# Designing a small helical binder for an allophanate hydrolase C-terminal domain

The target is a bacterial protein annotated as containing an allophanate hydrolase C-terminal domain, and the sequence here may cover just one domain. The site combines a helical stretch, some strand surface and the neighbouring loops.

Target sequence: MGITFPRPTEAPDIPEGHVGLVVNGGLMRGMRAHGRMIAAGALFLRDVTTAPLYRLWSIGDRHPGMIRVAQGSAIAAELYAIPRTTFPQVVEEEAPGLCVGRVPLSDGTAPLGVLIEPWRVEGMEEITAYGGWRAFVEAKGIPQS

The starting design is a 71-residue minibinder: GDEDGEDGELSAEDYAELFAAFRAALPEVSDEMIDRLARYFIHVYGADLEMLLEVARNIRKNYDVAAALIQ

In silico complex, binder last:
Amino acid sequence: MGITFPRPTEAPDIPEGHVGLVVNGGLMRGMRAHGRMIAAGALFLRDVTTAPLYRLWSIGDRHPGMIRVAQGSAIAAELYAIPRTTFPQVVEEEAPGLCVGRVPLSDGTAPLGVLIEPWRVEGMEEITAYGGWRAFVEAKGIPQS
Amino acid sequence: GDEDGEDGELSAEDYAELFAAFRAALPEVSDEMIDRLARYFIHVYGADLEMLLEVARNIRKNYDVAAALIQ
């Protein structure tokens, strides 16, 4: 057997030929960039919550950025199944600083998910207390059409 | 259920348009499965016909997964 990435905690309902992706910002339903998920053939599976290991920032109120920390908060997110053939496009179209890494969820699984490199949050408003991007944009009245 | 006049529900005309869009994308799939797909995505996205038509136009990209999920 060649190299096997440690995936015992990957979401169990991600079918062959697909990659699970946890998204917490503009790619979510009702958010500004969701059309990109539809165009990629991504299938919404369910609302999820991360393990309490994250802090969240607003990047100029255009999108959030989520960073893994040792002690943080649970962040509201959505889980998608994305065809492996279009997964690179989804990642390539993300804004500067956004990246992909393992995101432990409250259910004990750890699908891939959207994160942000720490340099991008310098000077940005931390919004962890809102619990997620949807709650933040609603509270601030930020348009998502 | 009764779809006449309900807020957040597609009209019969809008549902027929959505059904036709799924049928066009999936010509070999049974009417029963098309109906289940349409109703599933109405549940996921609500009565947003423009969004639902975009979903239908892209359904070939994830049909096997969607069909397995709703069975």

All structures and binding effects described here are computed predictions, not experimental measurements. Each variant is made from and compared with the template, meaning the best design so far.

At the start, the binder's third helix places Y40, F41, V44 and Y45 against target R29, H34, I38, L43 and F44. Its fourth helix runs from target I38, past A39 and G41, to a patch formed by P15, H18 and L43.

## The target-facing side of the fourth helix

The variant with E54T, V55W and K61M is a much poorer predicted binder. In the template, binder E54 and V55 rest on target I38, while K61 lies against G41 and hydrogen-bonds to the backbone of A39. The variant cannot be placed reliably, so its contacts are unknown. Methionine cannot replace lysine as a hydrogen-bond donor, and tryptophan may crowd I38, but these effects cannot be separated.

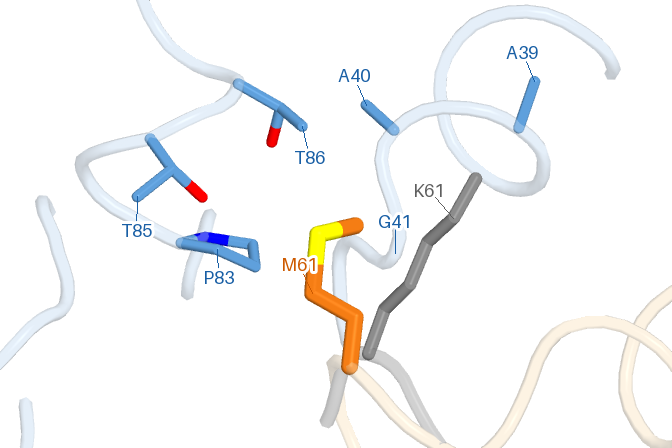
K61M near target A39, G41 and P83, with the variant laid onto the template's pose; the old side chain is gray, the new one orange and target residues blue. The close-ups each come from a single predicted structure, whose polar contacts are dashed; the text goes by what most predictions agree on, which may be fewer bonds.

Combining F41L and V65A gives a predicted binder about as good as the template, which is retained. Binder F41 touches target L43, whereas L41 has no consistent contact. Shrinking V65 to alanine keeps target P15 but gives up H18 and L43. Binder L69 now reaches L43, which may offset those losses.

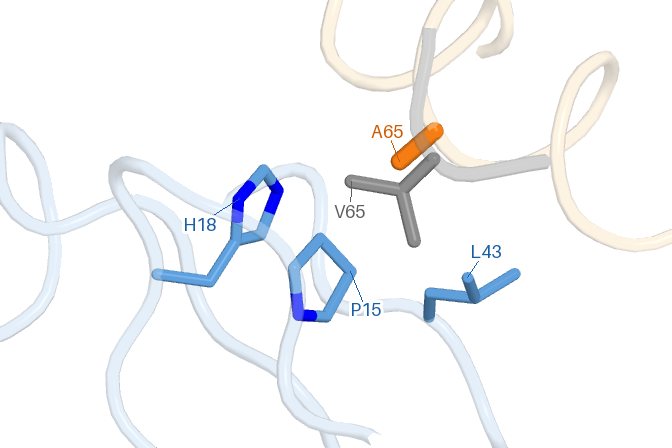
V65A beside target P15, H18 and L43.

## The aromatic residues of the third helix

Y40R is a poorer predicted binder. Binder Y40 hydrogen-bonds to the backbone of target F44, and the arginine variant has no dependable pose. Arginine can donate hydrogen bonds too, but a flexible, charged chain probably cannot reproduce the geometry of a hydroxyl held on a rigid ring.

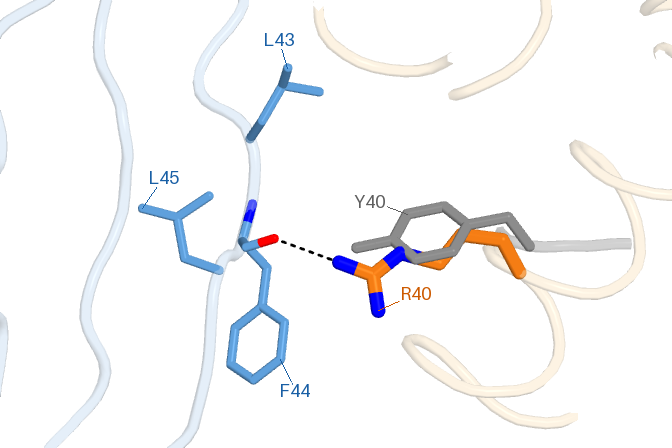
Y40R next to target L43, F44 and L45.

With Y45E, the design is a poorer predicted binder. Binder Y45 lies against target R29, H34 and I38 and hydrogen-bonds to H34. Glutamate might seem a natural partner for R29, yet no clear binding arrangement emerges. It probably offers too little reach and flat surface to replace tyrosine.

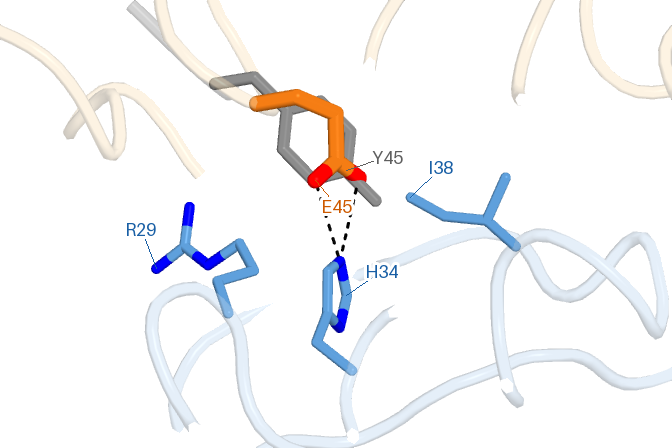
Y45E among target R29, H34 and I38.

Y45F yields a much poorer predicted binder, and its position on the target is uncertain. Phenylalanine keeps the ring and removes only the hydroxyl, so the hydrogen bond to target H34 is the likely loss. Read alongside Y45E, this suggests that neither a ring nor a polar group is enough alone.

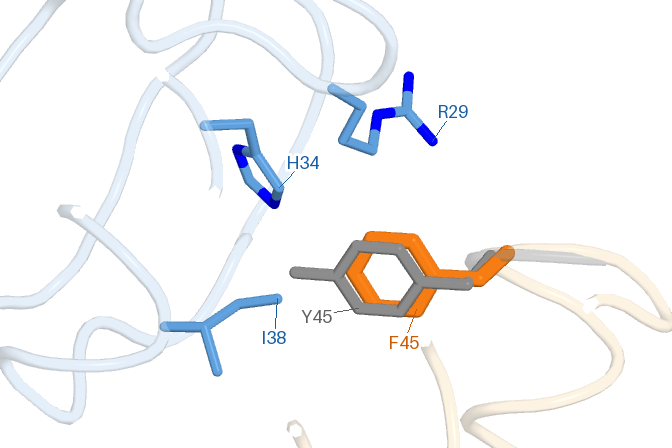
Y45F near target R29, H34 and I38, with the variant superimposed on the template's pose.

## The fourth helix, from target I38 to the strand surface

The pair N62S and A68E produces a better predicted binder and becomes the template. Binder N62 sits against target G41 and hydrogen-bonds to the backbones of G41 and A42. Serine keeps the G41 hydrogen bond and touches L43 instead of A42. Binder E68 grazes target P15, where alanine had no consistent contact.

Elsewhere, binder N58 gains target A39, and binder L69 gains L43 and L45. The smaller serine may let the helix settle closer, although neither substitution is tested alone.

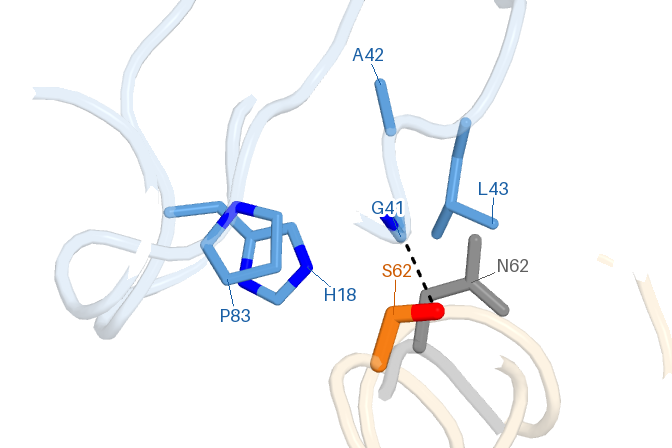
N62S with target H18, G41, A42, L43 and P83.

Introducing M51H and V65F makes a much poorer predicted binder. In the template, binder M51 touches target I38, and V65 covers P15, H18 and L43. No trustworthy pose is available for the variant. A polar histidine may suit the surroundings of I38 badly, or phenylalanine may fit badly in this background; this pair alone cannot tell us which.

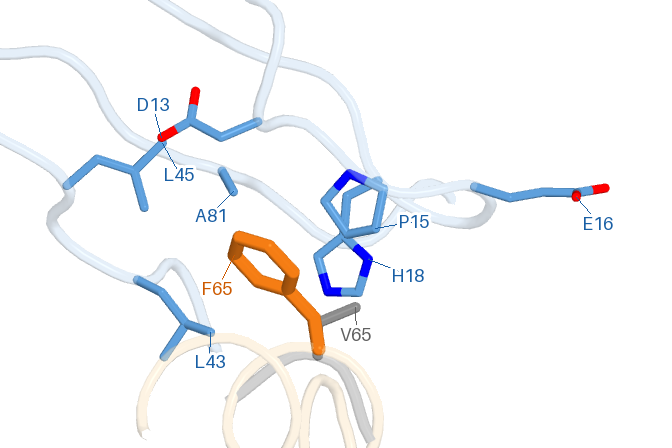
V65F beside target P15, H18, L43, L45 and A81.

I70V is a better predicted binder and is carried forward. Neither isoleucine nor valine at binder position 70 touches the target consistently, so the contacts do not explain the gain.

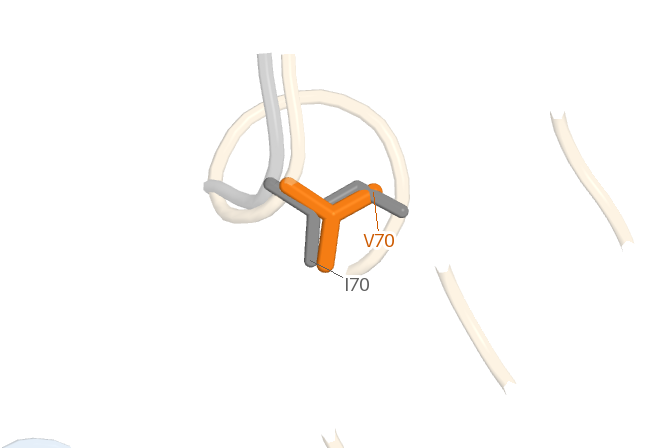
I70V, with no target residue close enough to be drawn.

Together, M51I, E54K and V65F give a better predicted binder, and all three enter the template. Binder F65 keeps valine's contacts with target P15, H18 and L43 and extends to L45 and A81. A broad nonpolar ring plausibly suits this largely hydrophobic patch. Binder I51 and K54 only brush target I38, where their predecessors made firmer contact. Meanwhile, binder N58 picks up I38, and L69 lets go of L43.

The wider coverage by F65 is an attractive explanation, but the gain belongs to the combination. Since phenylalanine is accommodated here, M51H becomes the likelier culprit in the earlier pair, though the backgrounds differ.

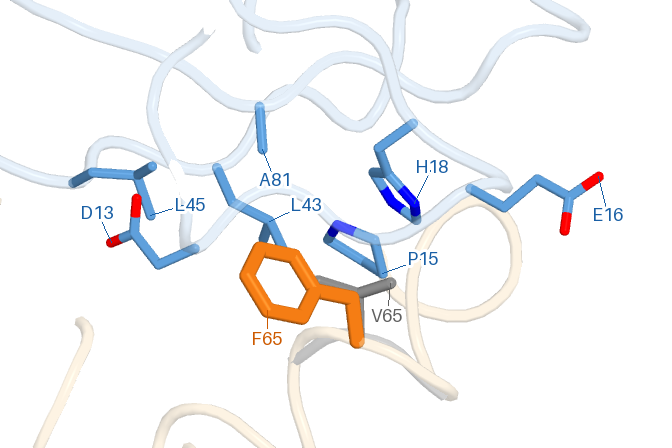
V65F with target P15, H18, L43, L45 and A81 among the surrounding residues.

## Polar contacts along the target's helix and loops

A variant carrying Y45T and N58M is a much poorer predicted binder. In the current template, binder Y45 touches target R29 and H34 and hydrogen-bonds to H34, while N58 rests on I38 and A39. The variant's placement is unresolved. Threonine has a hydroxyl, but probably holds it too close to the backbone to reach H34. That fits the other substitutions at 45, although N58M may also contribute.

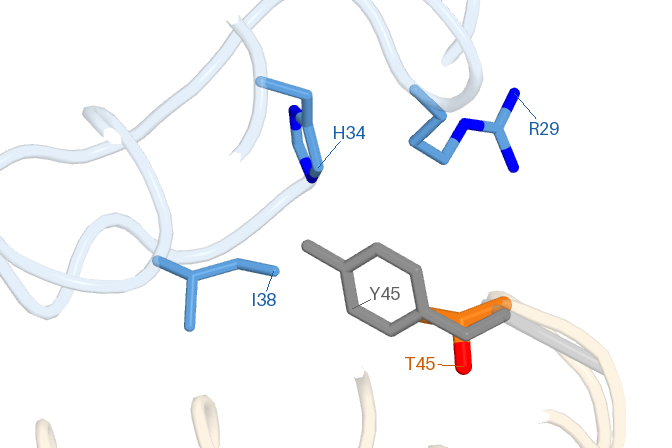
Y45T near target R29, H34 and I38, with the variant overlaid on the template's pose.

S62M with F65H is a much poorer predicted binder. Binder S62 now touches target H18 and L43 and hydrogen-bonds to the G41 backbone. Methionine loses that bond and lies against I38 and G41 instead. The smaller, more polar H65 keeps target P15 and L43 but loses H18, L45 and A81.

Binder I51 and K54 gain firmer contact with target I38, while N58 loses A39 and L69 loses L45. The helix seems to shift toward I38 at the expense of the strand surface, apparently an unfavorable trade.

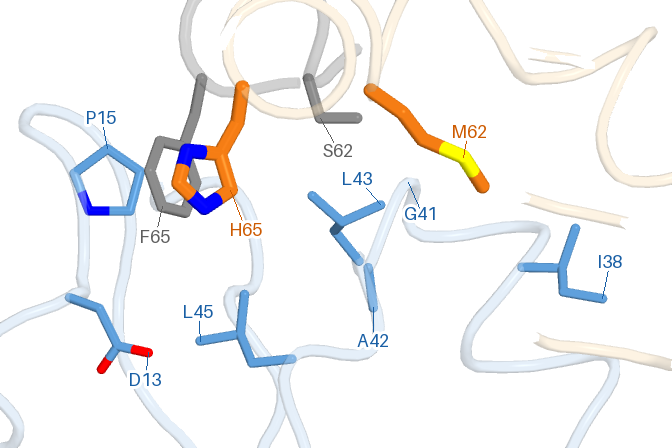
F65H and S62M with target P15, I38, G41, L43 and L45.

Substituting V44S, K54I and S62M results in a much poorer predicted binder, with no reliable pose. Binder V44 rests on target F44 and hydrogen-bonds to R29 through the backbone. Serine could in principle keep that bond, but offers less nonpolar surface. K54 only skims target I38, whereas S62M again removes the hydroxyl that can bond to G41. Any of the three could contribute.

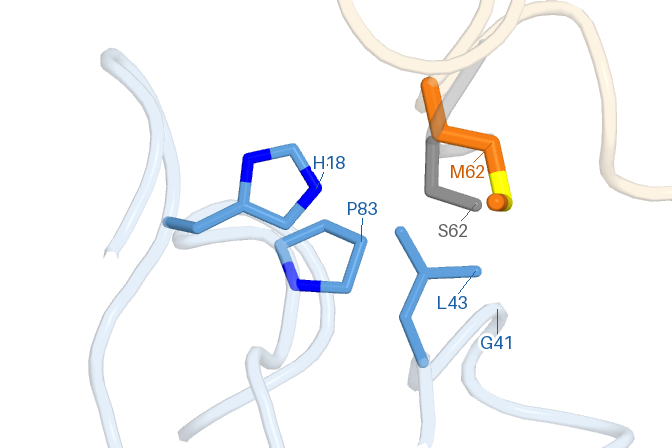
S62M beside target H18, G41, L43 and P83.

## The nonpolar surfaces around target L45 and I38

F65L on its own is a much poorer predicted binder. Leucine still touches target P15, H18 and L43, but no longer reaches L45 or A81. This single substitution is direct evidence that F65 matters in this template. Hydrophobicity alone appears insufficient without the ring's size and shape.

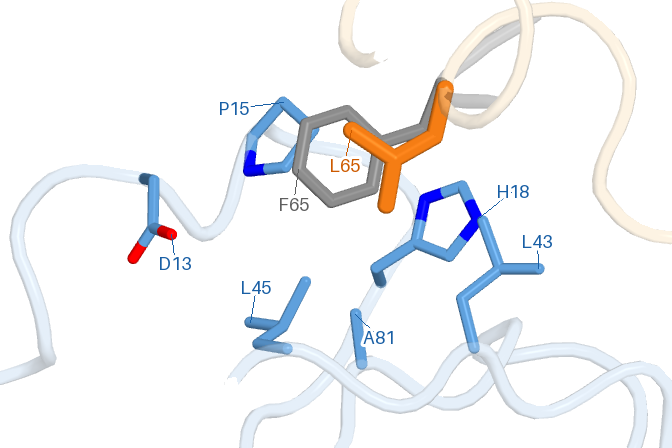
F65L with target D13, P15, H18, L43, L45 and A81.

Pairing F41A with L69V leads to a much poorer predicted binder that cannot be positioned with confidence. In the template, binder F41 touches target L43, and L69 touches L45. Both substitutions trim nonpolar side chains at the strand surface. The earlier variant containing F41L held up, but it kept a sizeable side chain at 41 and had L69 available to cover L43.

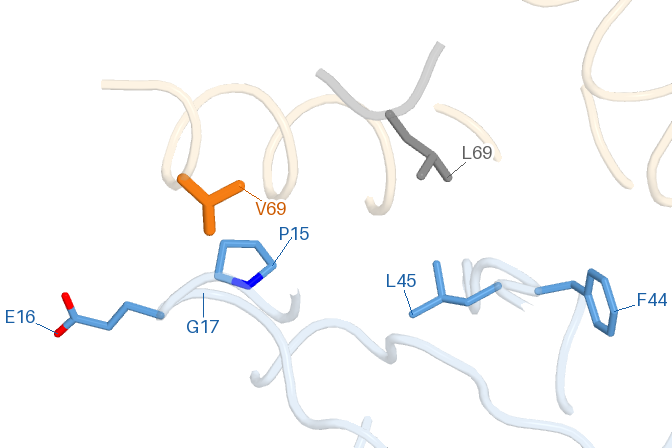
L69V near target P15, F44 and L45, with the variant placed in the template's pose.

I51D is a much poorer predicted binder, again without a dependable pose. Binder I51 only grazes target I38, so lost contact seems too small an explanation. Aspartate may put a charge in nonpolar surroundings or disturb the binder's own helix packing. Either would fit the tolerance of methionine and isoleucine here, and the suspicion about histidine.

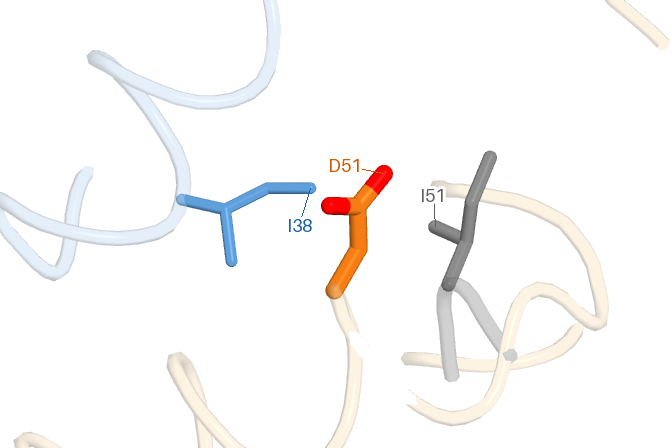
I51D next to target I38.

The combination K54E, N58L and L69M is a much poorer predicted binder. In the template, binder K54 brushes target I38, N58 touches I38 and A39, and L69 touches L45. The variant's contacts cannot be established. Glutamate at 54 was present in earlier templates, which shifts some suspicion to the other substitutions. Both variants that make N58 hydrophobic fare badly, but neither isolates it.

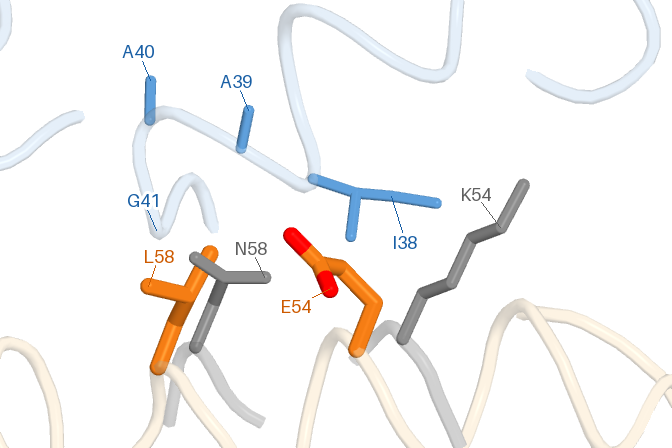
N58L and K54E beside target I38, A39, A40 and G41.

With I51V, F65Y and L69M, the result is a poorer predicted binder. Binder V51 grazes target I38 as isoleucine does. Y65 keeps all of phenylalanine's partners, also touches target D13, and hydrogen-bonds to its backbone. M69 touches L43 as well as L45.

The added contacts do not explain the decline. Partly burying a hydroxyl could cost more than its hydrogen bond returns, or the other substitutions could weaken the binder's packing.

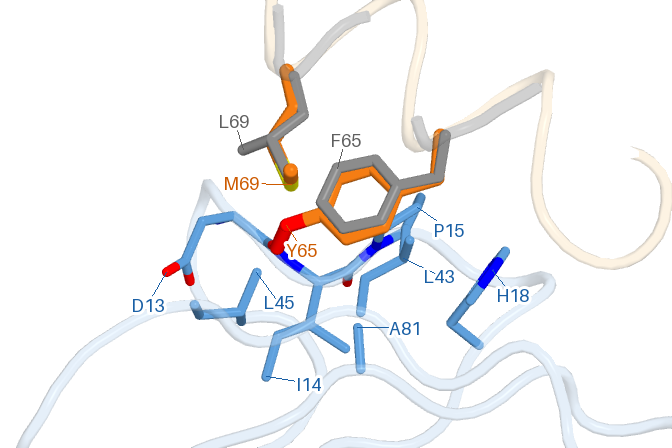
F65Y and L69M with target D13, P15, H18, L43, L45 and A81.

F65P makes a much poorer predicted binder, for which no convincing pose is found. It removes the ring that spans target P15, H18, L43, L45 and A81. Proline also lacks the backbone NH used in helical hydrogen bonding, so it may distort the fourth helix.

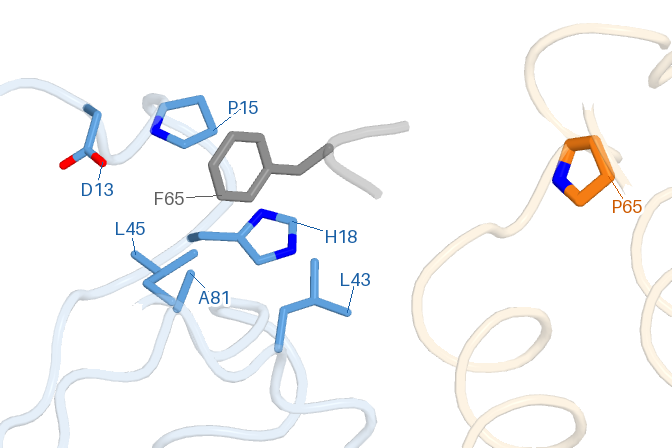
F65P near target P15, H18, L43, L45 and A81, with the variant laid onto the template's pose.

## The overall design and the target's preferences

The best design carries M51I, E54K, N62S, V65F, A68E and I70V. It is a much better predicted binder than the starting design, and its interface is modelled with confidence.

Final sequence: GDEDGEDGELSAEDYAELFAAFRAALPEVSDEMIDRLARYFIHVYGADLEILLKVARNIRKSYDFAAELVQ

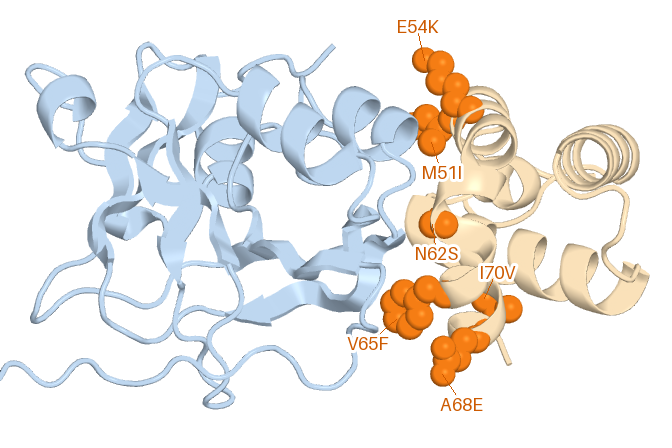
The whole final complex, with the target pale blue, the binder pale orange and side chains that differ from the start shown as orange spheres.

On the third helix, the predictions favor tyrosine at binder positions 40 and 45, hydrogen-bonding to the target F44 backbone and to H34, respectively. Binder V44 and F41 add nonpolar contact with target F44 and L43, although the evidence for those exact side chains is weaker.

On the fourth helix, they favor phenylalanine at 65, spanning target P15, H18, L43, L45 and A81, with binder A66 and L69 covering the neighbouring L43 and L45. A small hydrogen-bonding residue at 62 appears to suit the target G41 backbone. Binder V55, N58 and K61 line the stretch from target I38 to G41 and are reasonable to keep, though none is changed alone. Position 51 appears to prefer a nonpolar side chain, and valine is favored over isoleucine at 70, away from the interface.

The clearest things to avoid, by these predictions, are arginine at 40, glutamate or phenylalanine at 45, aspartate at 51, and leucine or proline at 65. Methionine at 62, hydrophobic residues at 58 and histidine at 51 or 65 are also suspect, but only from combined substitutions.